Substitutions in a minibinder against a DUF3298 domain-containing protein

The target, a DUF3298 domain-containing protein from Oscillospiraceae: MNEFKKAREDYEATPIPQELEDRVRAGIRQGKANYRRRRWRKYAAGTAACLVVLAGALNLSPTVAAAAAEVPVLGGLFRVLTVRDFHGEEDGINYDISVPGVEAEGELAQRVNDVIQEKVNAHLAKAQQDWEDYKEAFFATGGTEEEWGERTMDVIVDYEVKSQTDARLSFVVTFGEGWVASMEETYCYNLDLAEDRDITLAELLGENWVEQCNEAVRAGIAASVDEEGFTFFFPPEEGGFATVDESTAFYIREDGVPVLVFPRYSIAAGAAGSPEFPVE

The starting binder, 67 residues long: MRKRVIVFMSLFLLERMMEKANEEEKRIISGLMERVGRAAARGASREELEELLDLVKRTEARFAEQR

Here is the predicted structure of the unmutated complex.
Amino acid sequence: MNEFKKAREDYEATPIPQELEDRVRAGIRQGKANYRRRRWRKYAAGTAACLVVLAGALNLSPTVAAAAAEVPVLGGLFRVLTVRDFHGEEDGINYDISVPGVEAEGELAQRVNDVIQEKVNAHLAKAQQDWEDYKEAFFATGGTEEEWGERTMDVIVDYEVKSQTDARLSFVVTFGEGWVASMEETYCYNLDLAEDRDITLAELLGENWVEQCNEAVRAGIAASVDEEGFTFFFPPEEGGFATVDESTAFYIREDGVPVLVFPRYSIAAGAAGSPEFPVE
Amino acid sequence: MRKRVIVFMSLFLLERMMEKANEEEKRIISGLMERVGRAAARGASREELEELLDLVKRTEARFAEQR
């Protein structure tokens, strides 16, 4: 579940043993330290001021801020760190949050880190509203206070490094909510930290990348059809797969193969989850 | 009523129906769950979501009459 806890041993000195310390370190993001519940916000704000000053004054090194990270490539241009890591229950919401950050020179890593923080903050705010909407719907459909009991909703931010070299990084961030029907959104990041730019499918596959990707998706869909002719994938006339484009999400495997990622419900029924297609 | 409330209402009703469902009813309920989930994922209009909720409610009533 929390595979992101696989971290180098130099992290256990400060952040990981103290879930409170992880939440206080999240206060380094300043204006959003208070999105947590009042009790945690007050507690986190006080401790965060202490840790932020220490982090700002002493932590030109991310080791104090780093909770869990993937093992970096020796001599590489970047590190991937867990920069927000907190777990707990507040007002019926179970939080399981591990947020990545890329430590590297250049503007790209900084912009990606800012985008990820914006998405995390938006996800947490959305989760609070969804919890209220969930409660309203529960009672509007005939639920009782007795039946409500100790209901909870899971809110998840998770990440996985898919591949890295000394200059290139591919990772995914997953945003999830667990309630009556689980929801997940996955965002893929593919960075060339030596050139300070995004990696594209065209760069990886060449000028015929659209056709190559489309062939891989169509082949994967065809292979999914069982002996009775059933498949979870929608036909094109019902909103199924048509073509990839520059917005198509992908990550890069360790062997360099790009893997296309489609959102749940986008080209297949919900039971198929979020389909993936390697382009080999 | 917020669109997310409408979606959750449909899903709560469908979940409750599933608890008592026979095999044919389970297939119908699963199909409605899929339609609600996909409509929500596509950002369907409030009107479309309300029509789905109404369909769910009518399906519930029909199952109750058959018992």

The binder's first helix lies along the target's Gln129 to Thr141 and beside its loop at Trp179 and Val180. The second helix meets target loops around Phe234 and Tyr265. All structures and outcomes here are computed predictions and may not reflect real binding.

Each mutant is built from, and compared with, the best design so far, called the template. Substitutions are always in the binder, and the residues they contact are the target's.

Problem: Binder Leu13 rests on target Thr141, while Glu34 touches Tyr265 and Ala269 and hydrogen-bonds to the Gly270 backbone. If we introduce Leu13→Tyr and Glu34→Lys, should we expect improvement?

Solution: No, expect a large decline. The mutant has no reliable pose, so its contacts are unknown. Reversing the charge at 34 may disrupt the backbone bond, though the bulkier tyrosine could also be responsible.

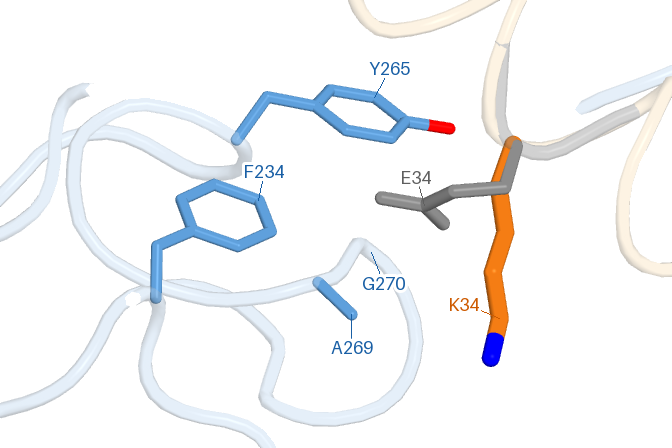
Glu34→Lys overlaid near target Tyr265, Ala269 and Gly270, with the old side chain gray, the new orange and target residues blue. Here and below, any dashes link polar atoms that lie close in one sampled model; the text follows the consensus of the predictions, so the two can differ.

Problem: Binder Val5 sits against Asp133, Glu136 and Ala137, and Gly37 grazes Tyr265. Is the Val5→His, Gly37→Ile mutant a stronger or weaker predicted binder than the template?

Solution: Much weaker in the model, which cannot place it with confidence. Both substitutions add bulk at the interface, and either might crowd the target.

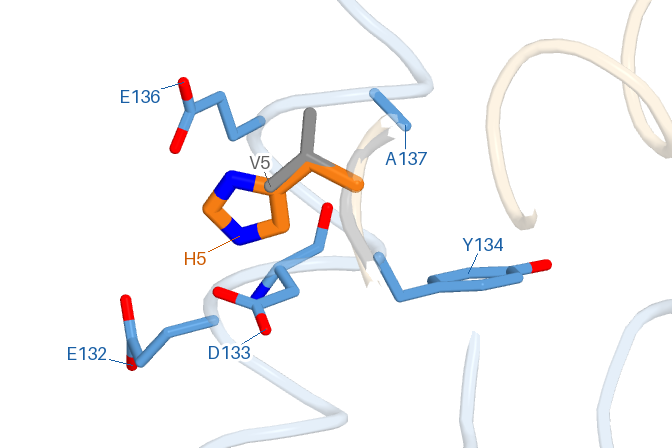
Val5→His overlaid near target Asp133, Glu136 and Ala137.

Problem: Binder Phe8 lies against Asp130, Asp133, Tyr134 and Trp179, Glu15 brushes Val180, and Glu34 bonds to Gly270. Where does Phe8→Tyr, Glu15→Ile, Glu34→Ser land relative to the template?

Solution: Below it, by prediction. The binder shifts, Tyr8 trades Asp130 and Trp179 for Ala137, and Ile15 finds Val24. Binder Arg16 gains a salt bridge to Glu147, but Ser34 and Arg38 lose hold of the target. Loosening the second helix probably contributes.

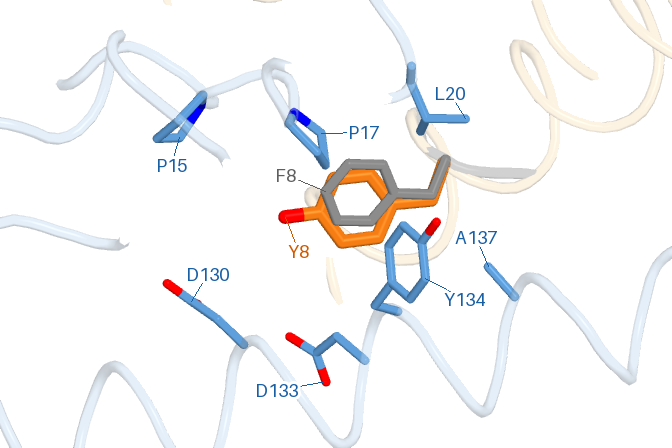
Phe8→Tyr overlaid near target Asp130, Asp133, Tyr134 and Ala137.

Problem: Binder Ser10 has no steady contact, and Gly37 only skims Tyr265. Ser10→Ala with Gly37→Leu: keep or toss, for predicted binding?

Solution: Keep; predicted binding improves, and this becomes the template. Leu37 nestles against Ala181 and Tyr265, apparently filling space that glycine leaves empty. Ala10 makes no lasting contact but may stabilize its helix, so the credit cannot be divided.

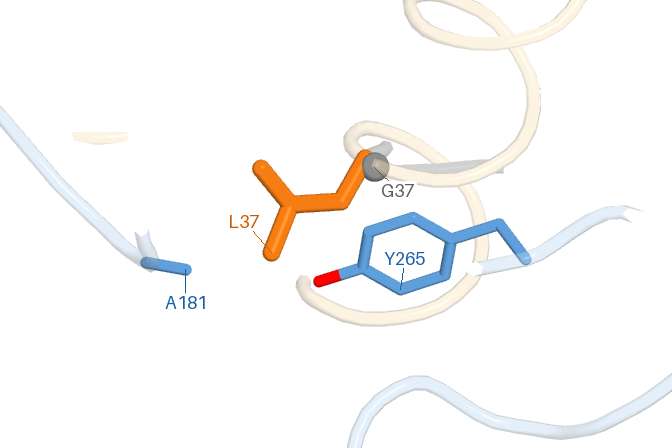
Gly37→Leu beside target Ala181 and Tyr265.

Problem: Binder Phe12 covers Tyr134, Ala137, Phe138 and Thr141, Arg16 hydrogen-bonds to the Thr141 backbone, and Leu37 meets Ala181 and Tyr265. Is Phe12→Met, Arg16→Glu, Leu37→Tyr worth pursuing for binding?

Solution: No, it is predicted to bind far worse, and no dependable pose emerges. Glutamate cannot donate arginine's hydrogen bond and may be repelled by target Glu147. The other substitutions also disturb hydrophobic contacts, so the cause is uncertain.

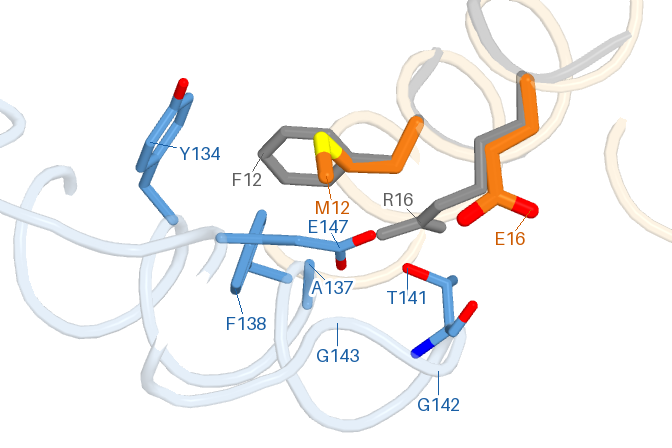
Phe12→Met and Arg16→Glu overlaid near target Tyr134, Phe138, Thr141 and Glu147.

Problem: Binder Arg4 touches Asp133 and forms a salt bridge with Asp130, but lies near the likewise positive Lys126. Phe12 spans Tyr134 to Thr141, and Glu65 has no steady partner. Should we expect improvement from Arg4→Met, Phe12→Leu and Glu65→Ala?

Solution: Yes, improvement is expected, and all three enter the template. Met4 keeps Asp133, Leu12 keeps Tyr134, Ala137 and Phe138, and Ala65 stays free. Relief from repulsion by Lys126 may outweigh the lost salt bridge, although no mutant isolates this.

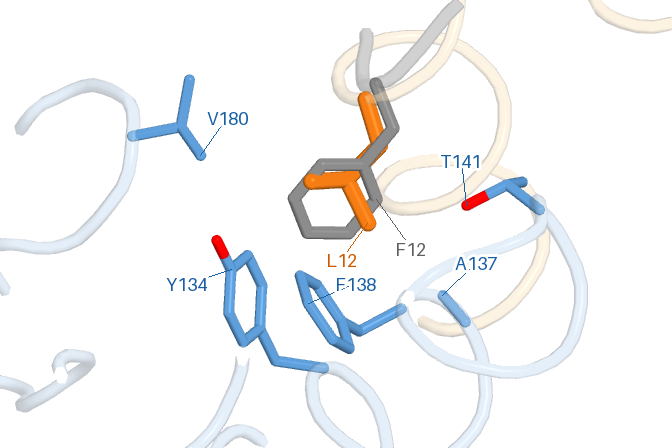
Phe12→Leu among target Tyr134, Ala137, Phe138 and Thr141.

Problem: Binder Val5 contacts Asp133, Glu136 and Ala137, and Glu34 contacts Tyr265, Ala269 and Gly270. Is the Val5→Lys, Glu34→Tyr mutant predicted to be stronger or weaker?

Solution: Weaker, the model says. Lys5 pairs with Glu136 but leaves Ala137, and Tyr34 moves to Leu20 and Phe234. The displaced binder gains an Arg16 salt bridge to Glu147 while Met4, Met9 and Leu11 lose contacts. New charge pairs seem a poor exchange for the original fit.

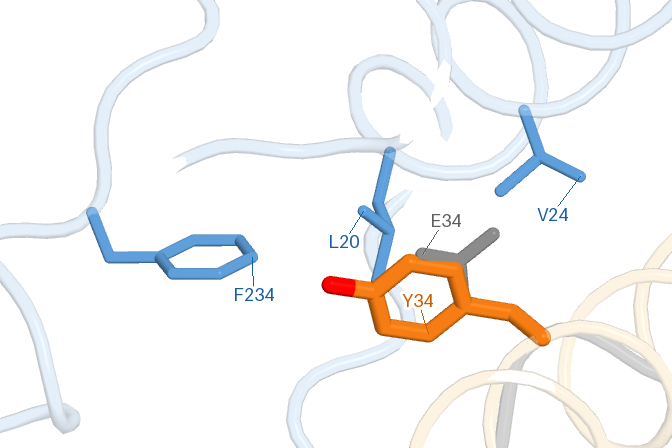
Glu34→Tyr overlaid near target Leu20, Val24 and Phe234.

Problem: Binder Lys3 has no steady contact, while Phe8 reaches Asp130, Asp133, Tyr134 and Trp179. Where does Lys3→Met, Phe8→Leu land relative to the template?

Solution: Below it in predicted binding. Met3 remains unengaged, Leu8 loses Asp130, and the pose moves, taking binder Leu11 off Trp179. Since the tyrosine mutant also declines, phenylalanine's flat, wholly nonpolar ring may suit this aromatic patch best.

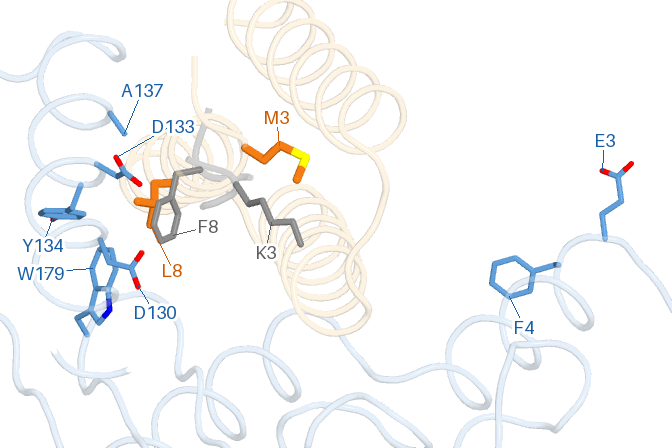
Phe8→Leu and Lys3→Met with target Asp130, Asp133, Tyr134 and Trp179.

Problem: Binder Met9 lies across Ala137, Ala140 and Thr141, and Lys3 is unengaged. Lys3→Leu with Met9→Phe: keep or toss, for predicted binding?

Solution: Toss; predicted binding worsens. Leu3 finds no partner. The binder shifts and picks up contacts elsewhere, including a Glu15 salt bridge to Arg151, but Phe9 and Val5 leave Ala137 and Met4 leaves Asp133. A rigid ring may fit this shallow surface less well than flexible methionine.

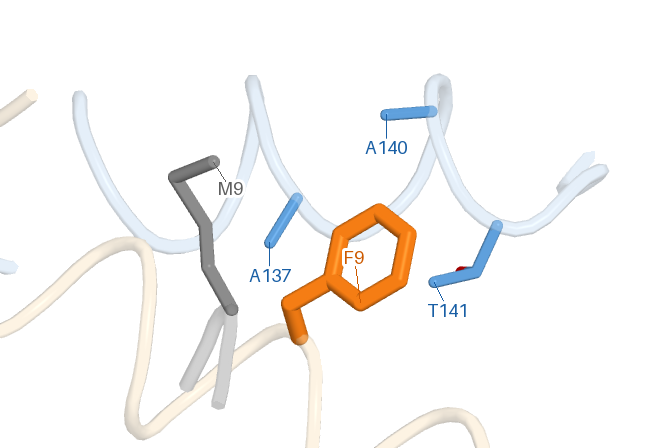
Met9→Phe beside target Ala137, Ala140 and Thr141.

Problem: Binder Arg38 leans on Phe234 and Tyr265 and hydrogen-bonds to the backbones of Glu238 and Tyr265. Lys3 has no steady partner. Is Lys3→Arg, Arg38→Ile worth pursuing?

Solution: Not for binding, which is predicted to be about unchanged, so the template stays. Arg3 remains free. Despite a shifted pose, Ile38 retains both aromatic neighbours without the hydrogen bonds, suggesting that nonpolar contact does much of the work here.

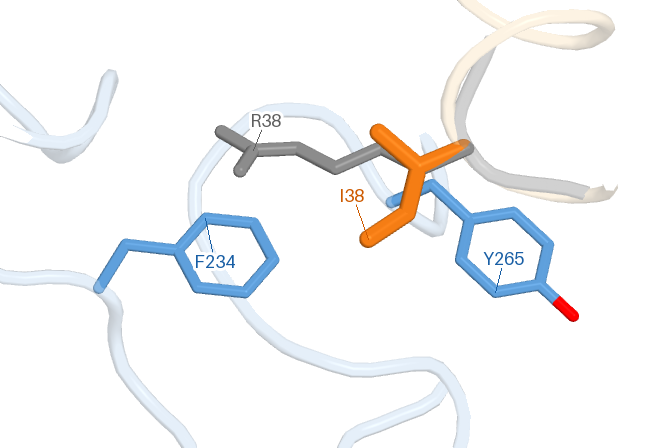
Arg38→Ile overlaid near target Phe234 and Tyr265.

Problem: Binder Leu12 touches Tyr134, Ala137 and Phe138, and Arg46 makes no steady contact. If we introduce Leu12→Phe and Arg46→Lys, should we expect improvement?

Solution: No, expect no meaningful change, and the template is retained. Phe12 regains Thr141, binder Arg38 adds a bond to the Ser266 backbone, and Lys46 stays free. Either hydrophobic residue seems to serve at 12, hinting that the earlier gain came from Met4 or Ala65.

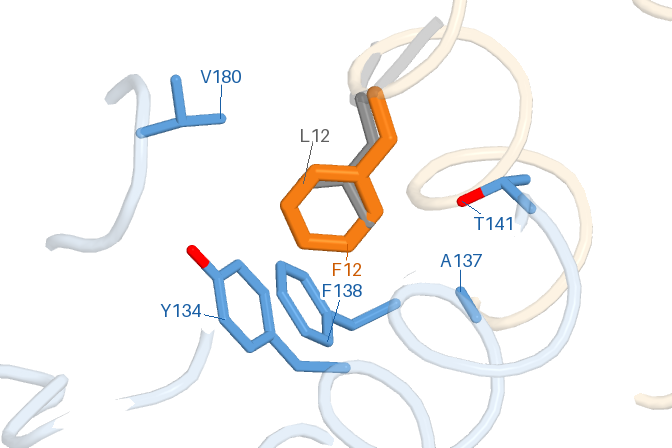
Leu12→Phe among target Tyr134, Ala137, Phe138 and Thr141.

Problem: Binder Val5 meets Asp133, Glu136 and Ala137, Leu11 rests on Trp179, and Glu34 bonds to Gly270. Is the Val5→Ile, Leu11→Ser, Glu34→Phe mutant predicted to be stronger or weaker?

Solution: Far weaker, as modelled. Ile5 keeps valine's partners, but Ser11 loses Trp179. Phe34 adds Thr14 and Phe234 but cannot make the Gly270 bond, and the shift pulls binder Leu37 off Ala181. Uncovering the tryptophan and losing that bond are both plausible costs.

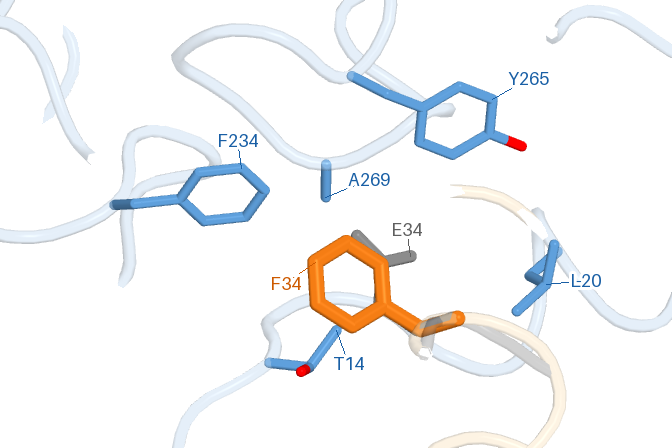
Glu34→Phe overlaid near target Thr14, Phe234, Tyr265 and Ala269.

Problem: Binder Leu12 sits on Tyr134, Ala137 and Phe138, and Arg16 touches Thr141 and bonds to its backbone. Where does Leu12→Asn, Arg16→Trp land relative to the template?

Solution: Far below it in the prediction, with no trustworthy pose. Polar asparagine probably suits the hydrophobic patch poorly, and tryptophan is unlikely to reproduce arginine's bond to the end of the target helix.

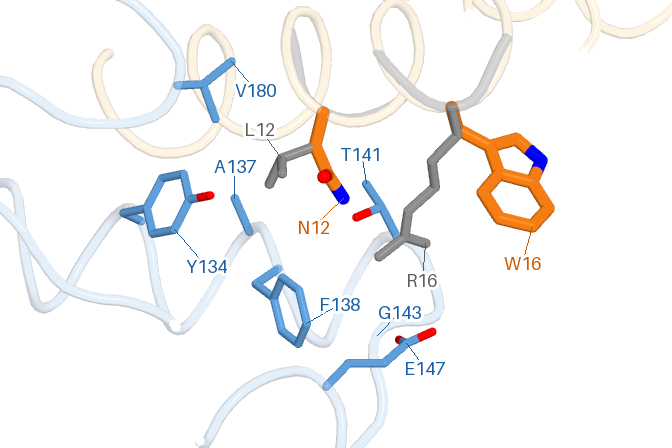
Leu12→Asn and Arg16→Trp overlaid near target Tyr134, Phe138 and Thr141.

Problem: Binder Met9 covers Ala137, Ala140 and Thr141, while Arg46 is unengaged. Met9→Glu with Arg46→Glu: keep or toss, for predicted binding?

Solution: Toss; binding is expected to worsen. Glu46 stays free, Glu9 loses Ala140, and binder Val5 slips off Ala137 as the pose changes. A carboxylate is probably a poor cover for these methyl groups, especially along an acidic helix.

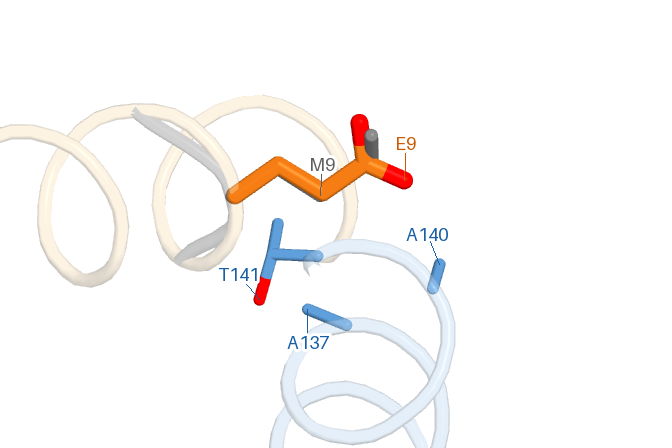
Met9→Glu overlaid near target Ala137, Ala140 and Thr141.

Problem: Binder Leu12 contacts Tyr134, Ala137 and Phe138, Glu15 grazes Val180, and Arg16 holds Thr141. Is Leu12→Met, Glu15→Lys, Arg16→Asn worth pursuing for binding?

Solution: No, it is predicted to bind much worse. The binder moves, Met12 ends up on Arg151 and Trp179, Lys15 has no steady partner, and Asn16 merely brushes Arg151. Asparagine may be too short to anchor at Thr141, but Arg16 is only ever replaced together with position 12, so their effects are entangled.

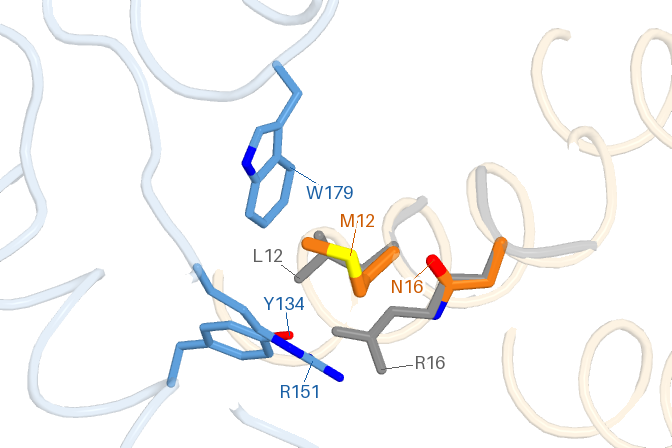
Leu12→Met and Arg16→Asn overlaid near target Tyr134, Arg151 and Trp179.

Problem: Binder Met9 spans Ala137, Ala140 and Thr141, and Leu37 fits against Trp179, Ala181 and Tyr265. Arg38 touches Phe234 and bonds to the Glu238 and Tyr265 backbones. Should we expect improvement from Met9→Asn, Leu37→Phe and Arg38→Lys?

Solution: No, expect a steep decline. In the altered pose, Asn9 loses Ala140, Phe37 swaps Trp179 and Ala181 for Val180, and Lys38 keeps its aromatic neighbours without the hydrogen bonds. Since Ile38 manages without those bonds, polarity at 9 and bulk at 37 are likelier causes.

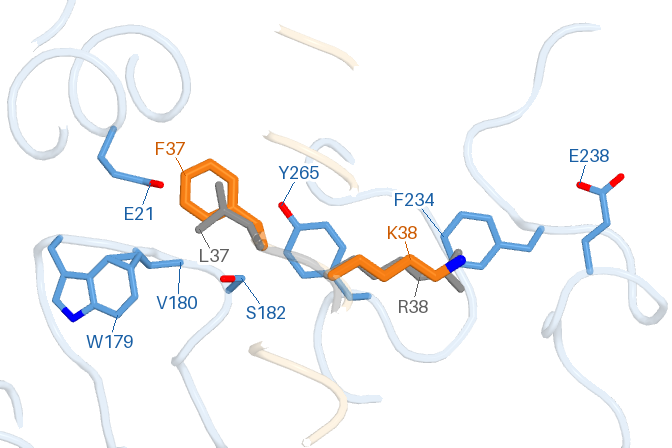
Arg38→Lys and Leu37→Phe overlaid near target Trp179, Val180, Phe234 and Tyr265.

The best design carries Arg4→Met, Ser10→Ala, Phe12→Leu, Gly37→Leu and Glu65→Ala. It is predicted to bind better than the start, with a confidently modelled interface.

Its sequence: MRKMVIVFMALLLLERMMEKANEEEKRIISGLMERVLRAAARGASREELEELLDLVKRTEARFAAQR

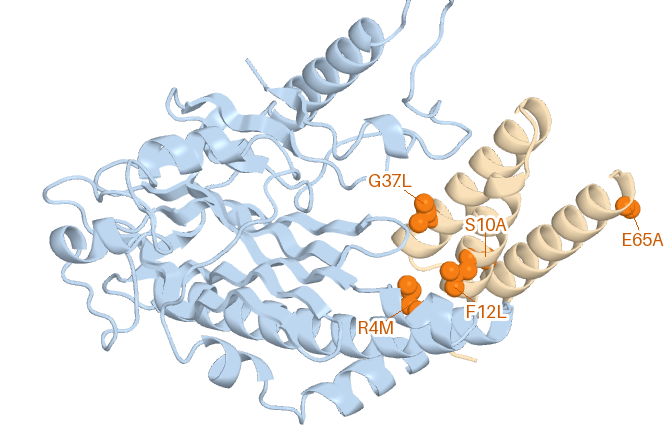
The final complex, with the target pale blue, the binder pale orange and side chains that differ from the start as orange spheres.

Against this target, the predictions favor a nonpolar face on the binder's first helix: compact Val5 and flexible Met9 around target Ala137, Phe8 and Leu11 against Trp179, and leucine or phenylalanine at 12 on Tyr134 and Phe138. Binder Arg2 pairs with Asp133 and Arg16 bonds to the Thr141 backbone, while position 4, near Lys126, may be better uncharged.

On the second helix, they favor Glu34 for the target's Gly270 backbone, leucine at 37 among Trp179, Ala181 and Tyr265, and arginine or isoleucine at 38 against Phe234 and Tyr265. They disfavor polar residues at 9, 11 and 12, aromatic rings at 9 and 37, and replacement of Phe8, Arg16 or Glu34. Because every mutant combines substitutions, these preferences are inferences. Extra salt bridges do not appear to compensate for displacing the helices.